# An antibody Fv against stage III sporulation protein AB

The target is stage III sporulation protein AB from Faecalibacterium, or possibly one domain of it. The site is mostly helical, with a few loop residues, and mixes nonpolar and charged side chains.

Target sequence: MSAAALRWAAAALLAVCGFCAGDARRQKLARRRRTLEQTIALLTRLRQEIAYRRTDLGQLYRTLAAEYSPGDSLGRAMKKAECFAGMQPPADLSLEEAACFAVCFGQLGRTDAGRACAQLDYYLRRFGVFLEKAREEERLSASMDRRLGLAAGAILGLLVL

Starting Fv: VH: EVQLVQSGAEVKKPGESLKISCKGSGYTFKYYLIGWVRQMPGKGLEWMGYINPIKPETRYSEKFKVQVTISADKSISTAYLQWSSLKASDTAMYYCARIAFFEYVLGGPYVWGQGTLVTVSS VL: DIVMTQTPLSLSVTPGQPASISCRSSQSLLDSNGFTMLHWYLQKPGQSPQLLIYEVSNLASGVPDRFSGSGSGTDFTLKISRVEAEDVGVYYCMQTLQSPPTFGQGTKVEIK

Folding the sequences together gives this model.
Amino acid sequence: MSAAALRWAAAALLAVCGFCAGDARRQKLARRRRTLEQTIALLTRLRQEIAYRRTDLGQLYRTLAAEYSPGDSLGRAMKKAECFAGMQPPADLSLEEAACFAVCFGQLGRTDAGRACAQLDYYLRRFGVFLEKAREEERLSASMDRRLGLAAGAILGLLVL
Amino acid sequence: EVQLVQSGAEVKKPGESLKISCKGSGYTFKYYLIGWVRQMPGKGLEWMGYINPIKPETRYSEKFKVQVTISADKSISTAYLQWSSLKASDTAMYYCARIAFFEYVLGGPYVWGQGTLVTVSS
Amino acid sequence: DIVMTQTPLSLSVTPGQPASISCRSSQSLLDSNGFTMLHWYLQKPGQSPQLLIYEVSNLASGVPDRFSGSGSGTDFTLKISRVEAEDVGVYYCMQTLQSPPTFGQGTKVEIK
């Protein structure tokens, strides 16, 4: 293989590496969006259980923790904790989302059922806003990050030539 | 239980330095901001600034930007407010408060420290 | 800075009677996500401030339902349906929409 052929192969590899780096960011954003969707589903389920059954939160936690896959970030968070107040926010969440998560779950069980439902409705609205912004960020970056990564890799590849 | 415990009352002379503390317990410190509020004797509440202990990032009200330094040590879940050279006008009660935030908009502080009285007199 | 103006600055109330405190901001407190960043605090004598109501009308944990909040845009109201002895202190409104956050002047509530 000639020296020129090796240089072109190195340039192509750098362009591919740039593309893959952009795709990794896209995957990170998708995991965050999915974690937000699961959080909203959990809060919706909690609201239903509190409104209709006046359920003991400890019992409910054990029931719901068994329903989530340990492959999901939320499932892992529930498996590591013993109660809602002890849950650490999933790592996929942004700092603001994680702070909101910690406040939301940390206050469960401190009020009567009516007040608890009102608080859950408030947090469902907050997480709804987070989800819509995460969806838009994911949509805008779906092709942009891969294109920017490819361009950066191609520029570096040209420098090798 | 969620608590913010502040350091004890201080009596100082003008020109001395001071660093007061606010230790958080019963929650994960890094997910919240810590804000500082001044209350001069017989007066209302004044916002001084806050710190995000992870980034770390501090933001000051313009009035206090040069007068104090806000810092944090997340390894011991503690925020600090410090002066390099105290003035008699710094005599006040100082509160810390835990703050959630939403897209860089602050939530209302809901957990407060007990306050630290700082008296600066000759 | 957003200026927060409270009225009245002092209020003397017979036990069991209602009380109402107004707060006006120099500009709208509605954020771009549809939340209104106006909060109410009570500072009882010798104590730290305590949150009563967050985001206009949401009662904080442990706050009795005789407290209520209302308003929108620039005009907000805190109501106490029946004032009790434990309600004495200074009430503050606070905005957290823009940096720096700002407080109202305070309204001192006393029992006659």

Numbering is sequential along each chain, not by an antibody scheme. Binder residues are marked heavy or light, and all others belong to the target. All structures and effects on binding described here are computed predictions, not laboratory measurements. Each mutant is built on and compared with the incumbent, the best design so far.

## The CDR-H1 and CDR-L1 aromatics

Heavy Y32F removes the hydroxyl from a tyrosine that rests on target Ala102 and Val103 and hydrogen-bonds to the Val103 backbone. The edit is expected to enhance affinity greatly, and this mutant becomes the incumbent. Heavy Phe32 lies against Ala99 and Val103, a nonpolar patch that probably suits a plain ring better.

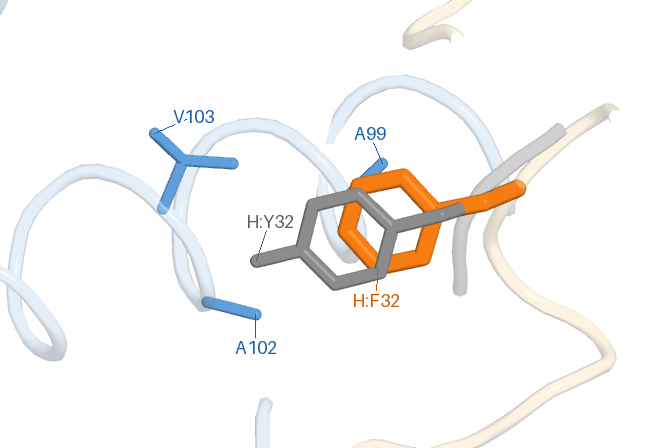
Heavy Y32F, with the old side chain in gray, the new one in orange, and target Ala99, Ala102 and Val103 in blue. Only one of the repeated predictions is pictured each time, with dashes for its possible hydrogen bonds; the text counts only contacts that most of the models share.

Light F35L replaces a ring touching target Tyr122, Arg125, Arg126 and Val129. It is strongly disfavored by the calculation and set aside. No reliable binding arrangement emerges, perhaps because leucine lacks the broad, flat face needed to span these residues.

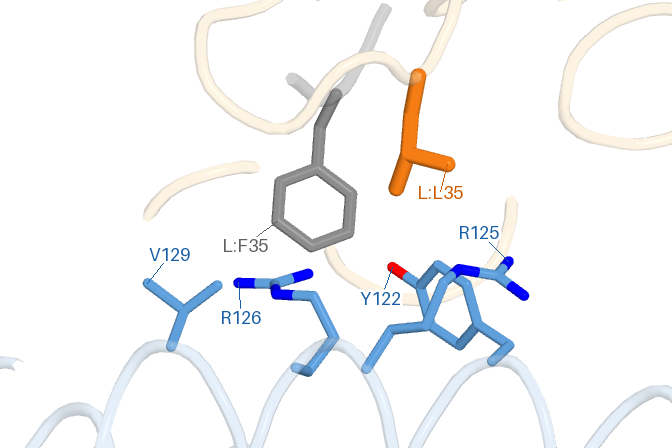
Light F35L beside target Tyr122, Arg125, Arg126 and Val129.

Heavy Y31F alters a tyrosine lying against target Pro89, Leu95, Ala98 and Ala99. It is predicted to be harmless but no real gain, so the tyrosine stays. Phenylalanine keeps the same partners, suggesting that the ring does the work.

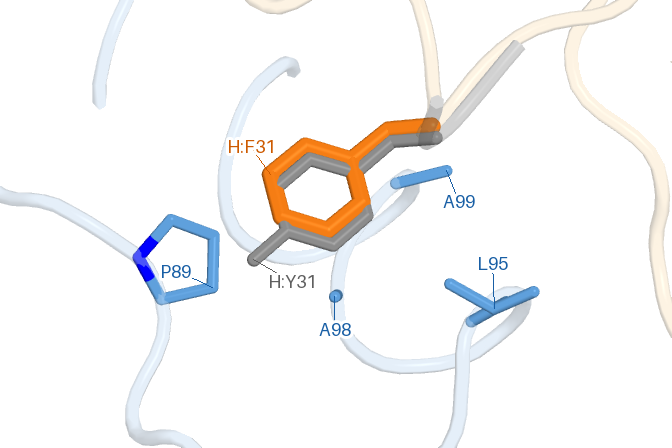
Heavy Y31F with target Pro89, Leu95, Ala98 and Ala99.

## CDR-H3 and the surrounding loops

Heavy F102Y adds a hydroxyl to a ring contacting target Cys100 and Arg126, while light L59S shortens a CDR-L2 leucine resting on Arg115. Together they are expected to reduce affinity sharply, and neither is kept. Both arginine contacts persist, but the one with Cys100 disappears. The hydroxyl may fit poorly, though the smaller light-chain residue could also be responsible.

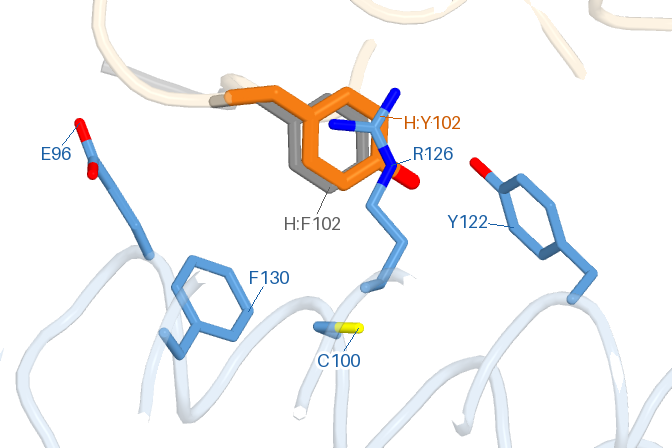
Heavy F102Y among target Glu96, Cys100, Tyr122, Arg126 and Phe130.

The next mutant pairs heavy I54A with heavy E103S. The CDR-H2 isoleucine has no consistent partner. The glutamate forms a salt bridge with target Lys133 and a backbone hydrogen bond to Glu96, whose negative charge lies near its own. The pair is predicted to be helpful and is carried forward. Heavy Ala54 now meets Leu95, and heavy Ser103 just grazes Arg126. Relief of charge repulsion could explain the gain, as could the alanine's fit.

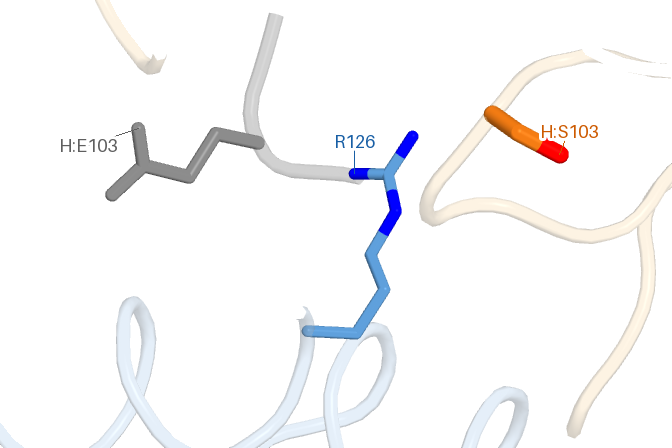
Heavy E103S near target Arg126, with the old binder laid onto the new pose.

Heavy T28E replaces a CDR-H1 threonine hydrogen-bonded to target Gln88, and heavy P109M replaces a CDR-H3 proline with no lasting target contact. The calculation strongly disfavors this mutant, so the incumbent stands. The glutamate only brushes Gln88 and the methionine finds no stable partner, although heavy Ser103 gains a backbone hydrogen bond to Glu96. The cost may come from the lost Gln88 bond or from a loop no longer stiffened by proline.

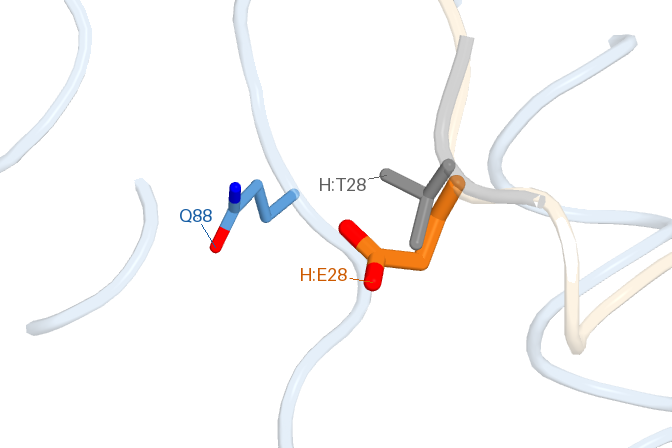
Heavy T28E next to target Gln88.

Heavy F101S removes a ring lying on target Leu95, Glu96 and Ala99, and heavy Y104G removes one with no regular contact. This mutant is favored by the calculation and becomes the incumbent. Heavy Ser101 sits against Glu96 and hydrogen-bonds to it, while heavy Gly104 skims the same residue. Heavy Ser103 gains a backbone bond to Glu96 and heavy Lys30 reaches Leu95, but heavy Thr28 loses its bond to Gln88. A less bulky loop may settle better around the target's carboxylate, though neither edit can be credited alone.

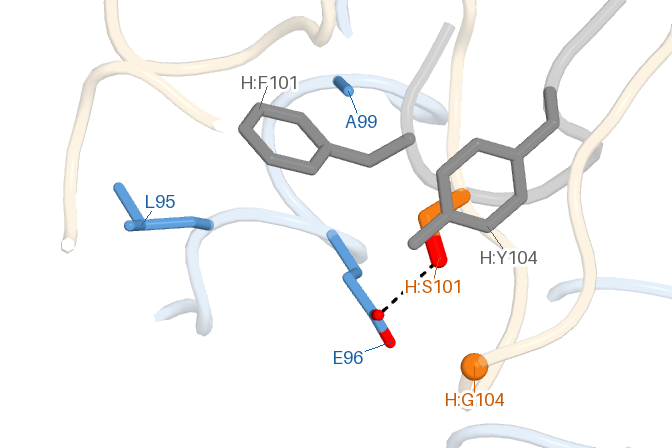
Heavy F101S and Y104G with target Leu95, Glu96 and Ala99.

Heavy S103D puts an acid where serine makes a backbone hydrogen bond to target Glu96. Predicted affinity is essentially unchanged, and serine is retained. Aspartate keeps that bond and adds a salt bridge to Lys133, while light Leu59 gains contact with Arg115. The added contacts bring no evident benefit, possibly because nearby Glu96 offsets the attraction.

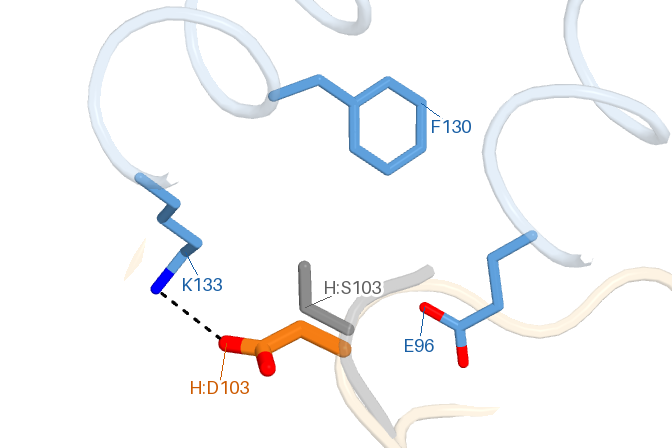
Heavy S103D with target Glu96, Phe130 and Lys133.

Heavy K30F changes the CDR-H1 lysine touching target Leu95, and heavy S101G removes the side chain hydrogen-bonded to Glu96. The combination is predicted to be harmful and is dropped. Phenylalanine still meets Leu95, but glycine hardly reaches Glu96. The missing hydrogen bond is a plausible cause, though the two edits are not separated.

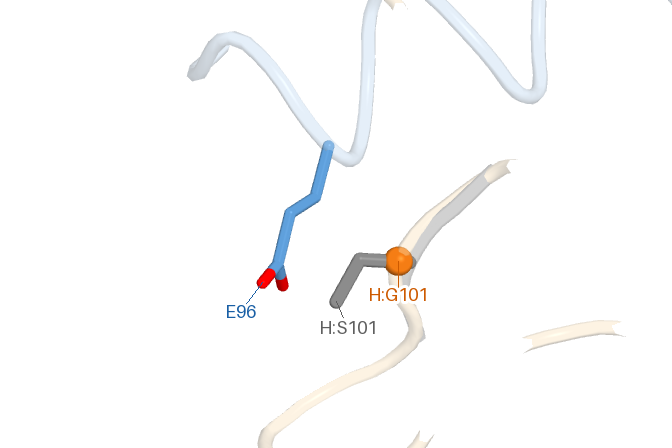
Heavy S101G beside target Glu96.

## The faces around target Ala98 and Tyr122

Heavy Y31V replaces the ring on target Pro89, Leu95, Ala98 and Ala99, while heavy S103R replaces the serine whose backbone bonds to Glu96. This mutant is expected to reduce affinity greatly and is not kept. Its placement on the target is uncertain. Valine may cover too little of the patch, or arginine may crowd the loop.

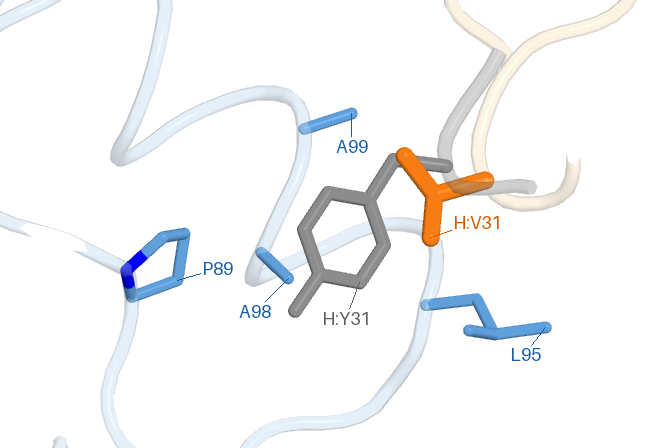
Heavy Y31V laid onto the earlier design's pose, with target Pro89, Leu95, Ala98 and Ala99.

Light F35V substitutes a short, branched side chain for the ring across target Tyr122, Arg125, Arg126 and Val129. The edit is predicted to be very harmful, and phenylalanine stays. As with leucine, no dependable complex is modelled, which suggests that nonpolar character alone is insufficient here.

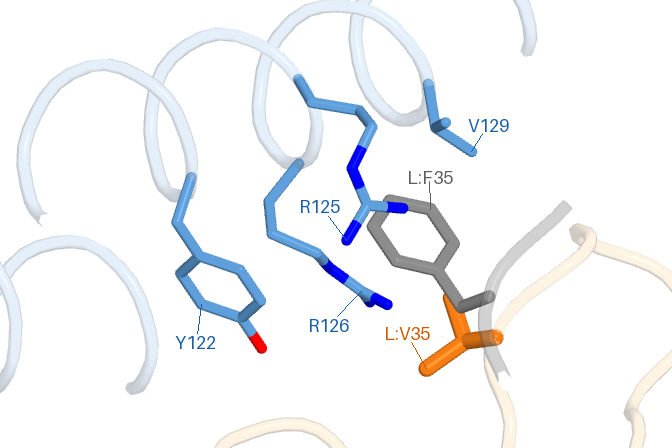
Light F35V against target Tyr122, Arg125, Arg126 and Val129.

Heavy G104L enlarges the glycine that skims target Glu96. It comes with light E55L, which removes a CDR-L2 glutamate that rests on Tyr122, hydrogen-bonds to it and forms a salt bridge with Arg126. The pair is heavily disfavored by the calculation and discarded. The model cannot place this Fv with confidence. Leucine cannot reproduce the glutamate's polar bonds, although added bulk in CDR-H3 may also contribute.

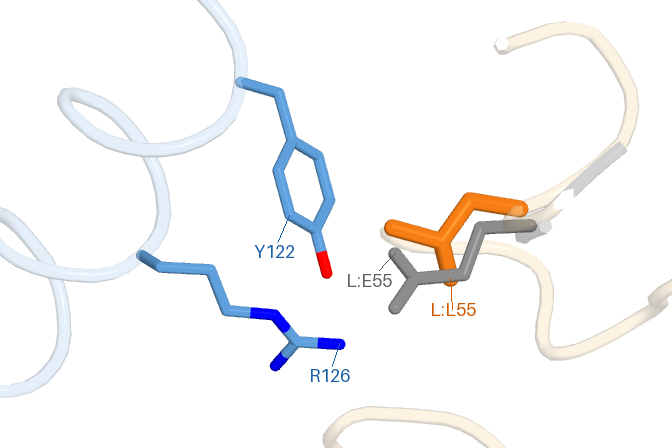
Light E55L laid onto the earlier design's pose, with target Tyr122 and Arg126.

Light E55W changes only that glutamate, the partner of target Tyr122 and Arg126. It is expected to reduce affinity substantially, leaving the incumbent in place. Again there is no trustworthy pose. The position probably needs its carboxylate, though tryptophan may also be too large.

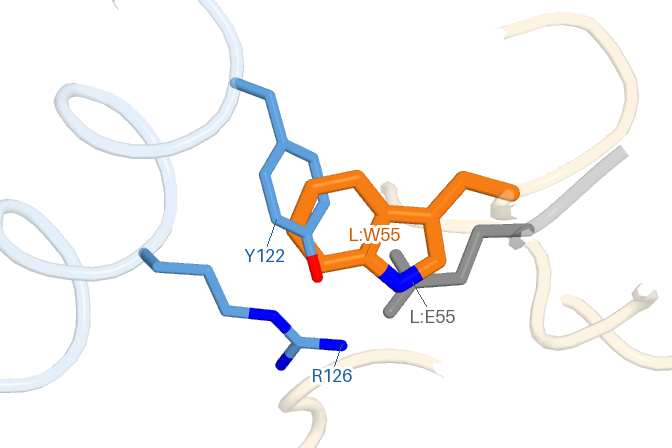
Light E55W laid onto the earlier design's pose, near target Tyr122 and Arg126.

Heavy Y31G strips away the side chain covering target Pro89, Leu95, Ala98 and Ala99. The calculation strongly disfavors it, and it is not adopted. The Fv takes a different pose, with heavy Gly31 hydrogen-bonded to Gly114, backbone to backbone. The ring apparently helps anchor the original orientation.

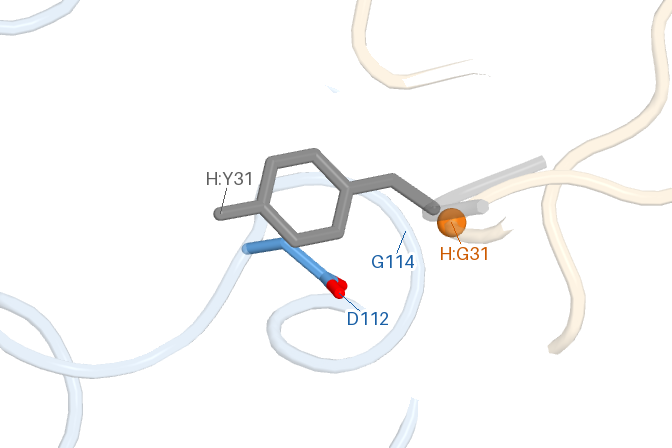
Heavy Y31G with target Asp112 and Gly114, the old binder laid onto the new pose.

Heavy Y31I exchanges that same ring for a branched side chain, while heavy A54L enlarges an alanine that by now only grazes target Leu95. These edits are predicted to be very harmful and are left behind. The pose shifts: heavy Ile31 contacts Ala113, heavy Leu54 brushes Asp112, and heavy Lys30 leaves Leu95. The leucine may share the blame, but every mutant lacking a ring at heavy position 31 fares badly.

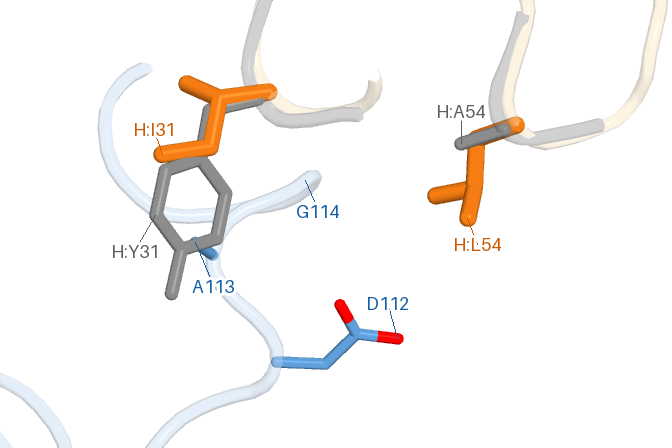
Heavy Y31I and A54L with target Asp112, Ala113 and Gly114, the old binder laid onto the new pose.

## The whole interface

The best design of the series carries heavy Y32F, I54A, F101S, E103S and Y104G. The calculation favors it strongly over the start and models its interface confidently.

Final Fv: VH: EVQLVQSGAEVKKPGESLKISCKGSGYTFKYFLIGWVRQMPGKGLEWMGYINPAKPETRYSEKFKVQVTISADKSISTAYLQWSSLKASDTAMYYCARIASFSGVLGGPYVWGQGTLVTVSS VL: DIVMTQTPLSLSVTPGQPASISCRSSQSLLDSNGFTMLHWYLQKPGQSPQLLIYEVSNLASGVPDRFSGSGSGTDFTLKISRVEAEDVGVYYCMQTLQSPPTFGQGTKVEIK

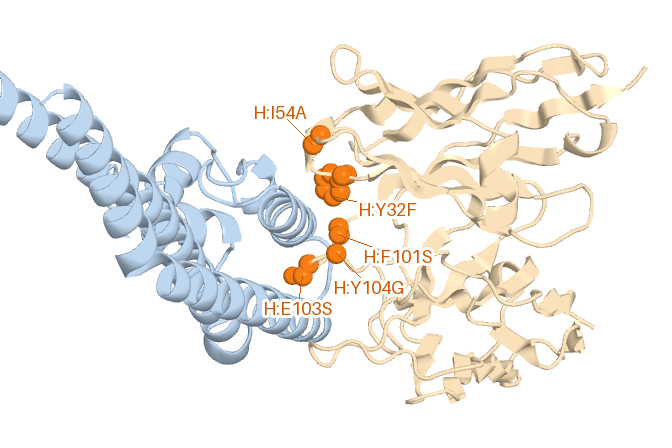
The final complex, with the target pale blue, the binder pale orange, and side chains that differ from the start as orange spheres.

The predictions favor aromatic rings at three anchors. Heavy position 31 takes tyrosine or phenylalanine against target Pro89, Leu95, Ala98 and Ala99. Heavy position 32 prefers phenylalanine against Ala99 and Val103, and light Phe35 spans Tyr122, Arg125, Arg126 and Val129. Light Glu55 supplies polar bonds to Tyr122 and Arg126, flanked by light Tyr54 on the former and heavy Phe102 on the latter.

Near target Glu96 they favor small CDR-H3 residues: serine at heavy 101, serine or aspartate at heavy 103, and glycine at heavy 104, though this evidence comes mostly from paired edits. They argue against trading the rings at heavy 31 or light 35 for smaller aliphatic residues, replacing light Glu55 with a hydrophobic one, or assuming that an extra salt bridge will help.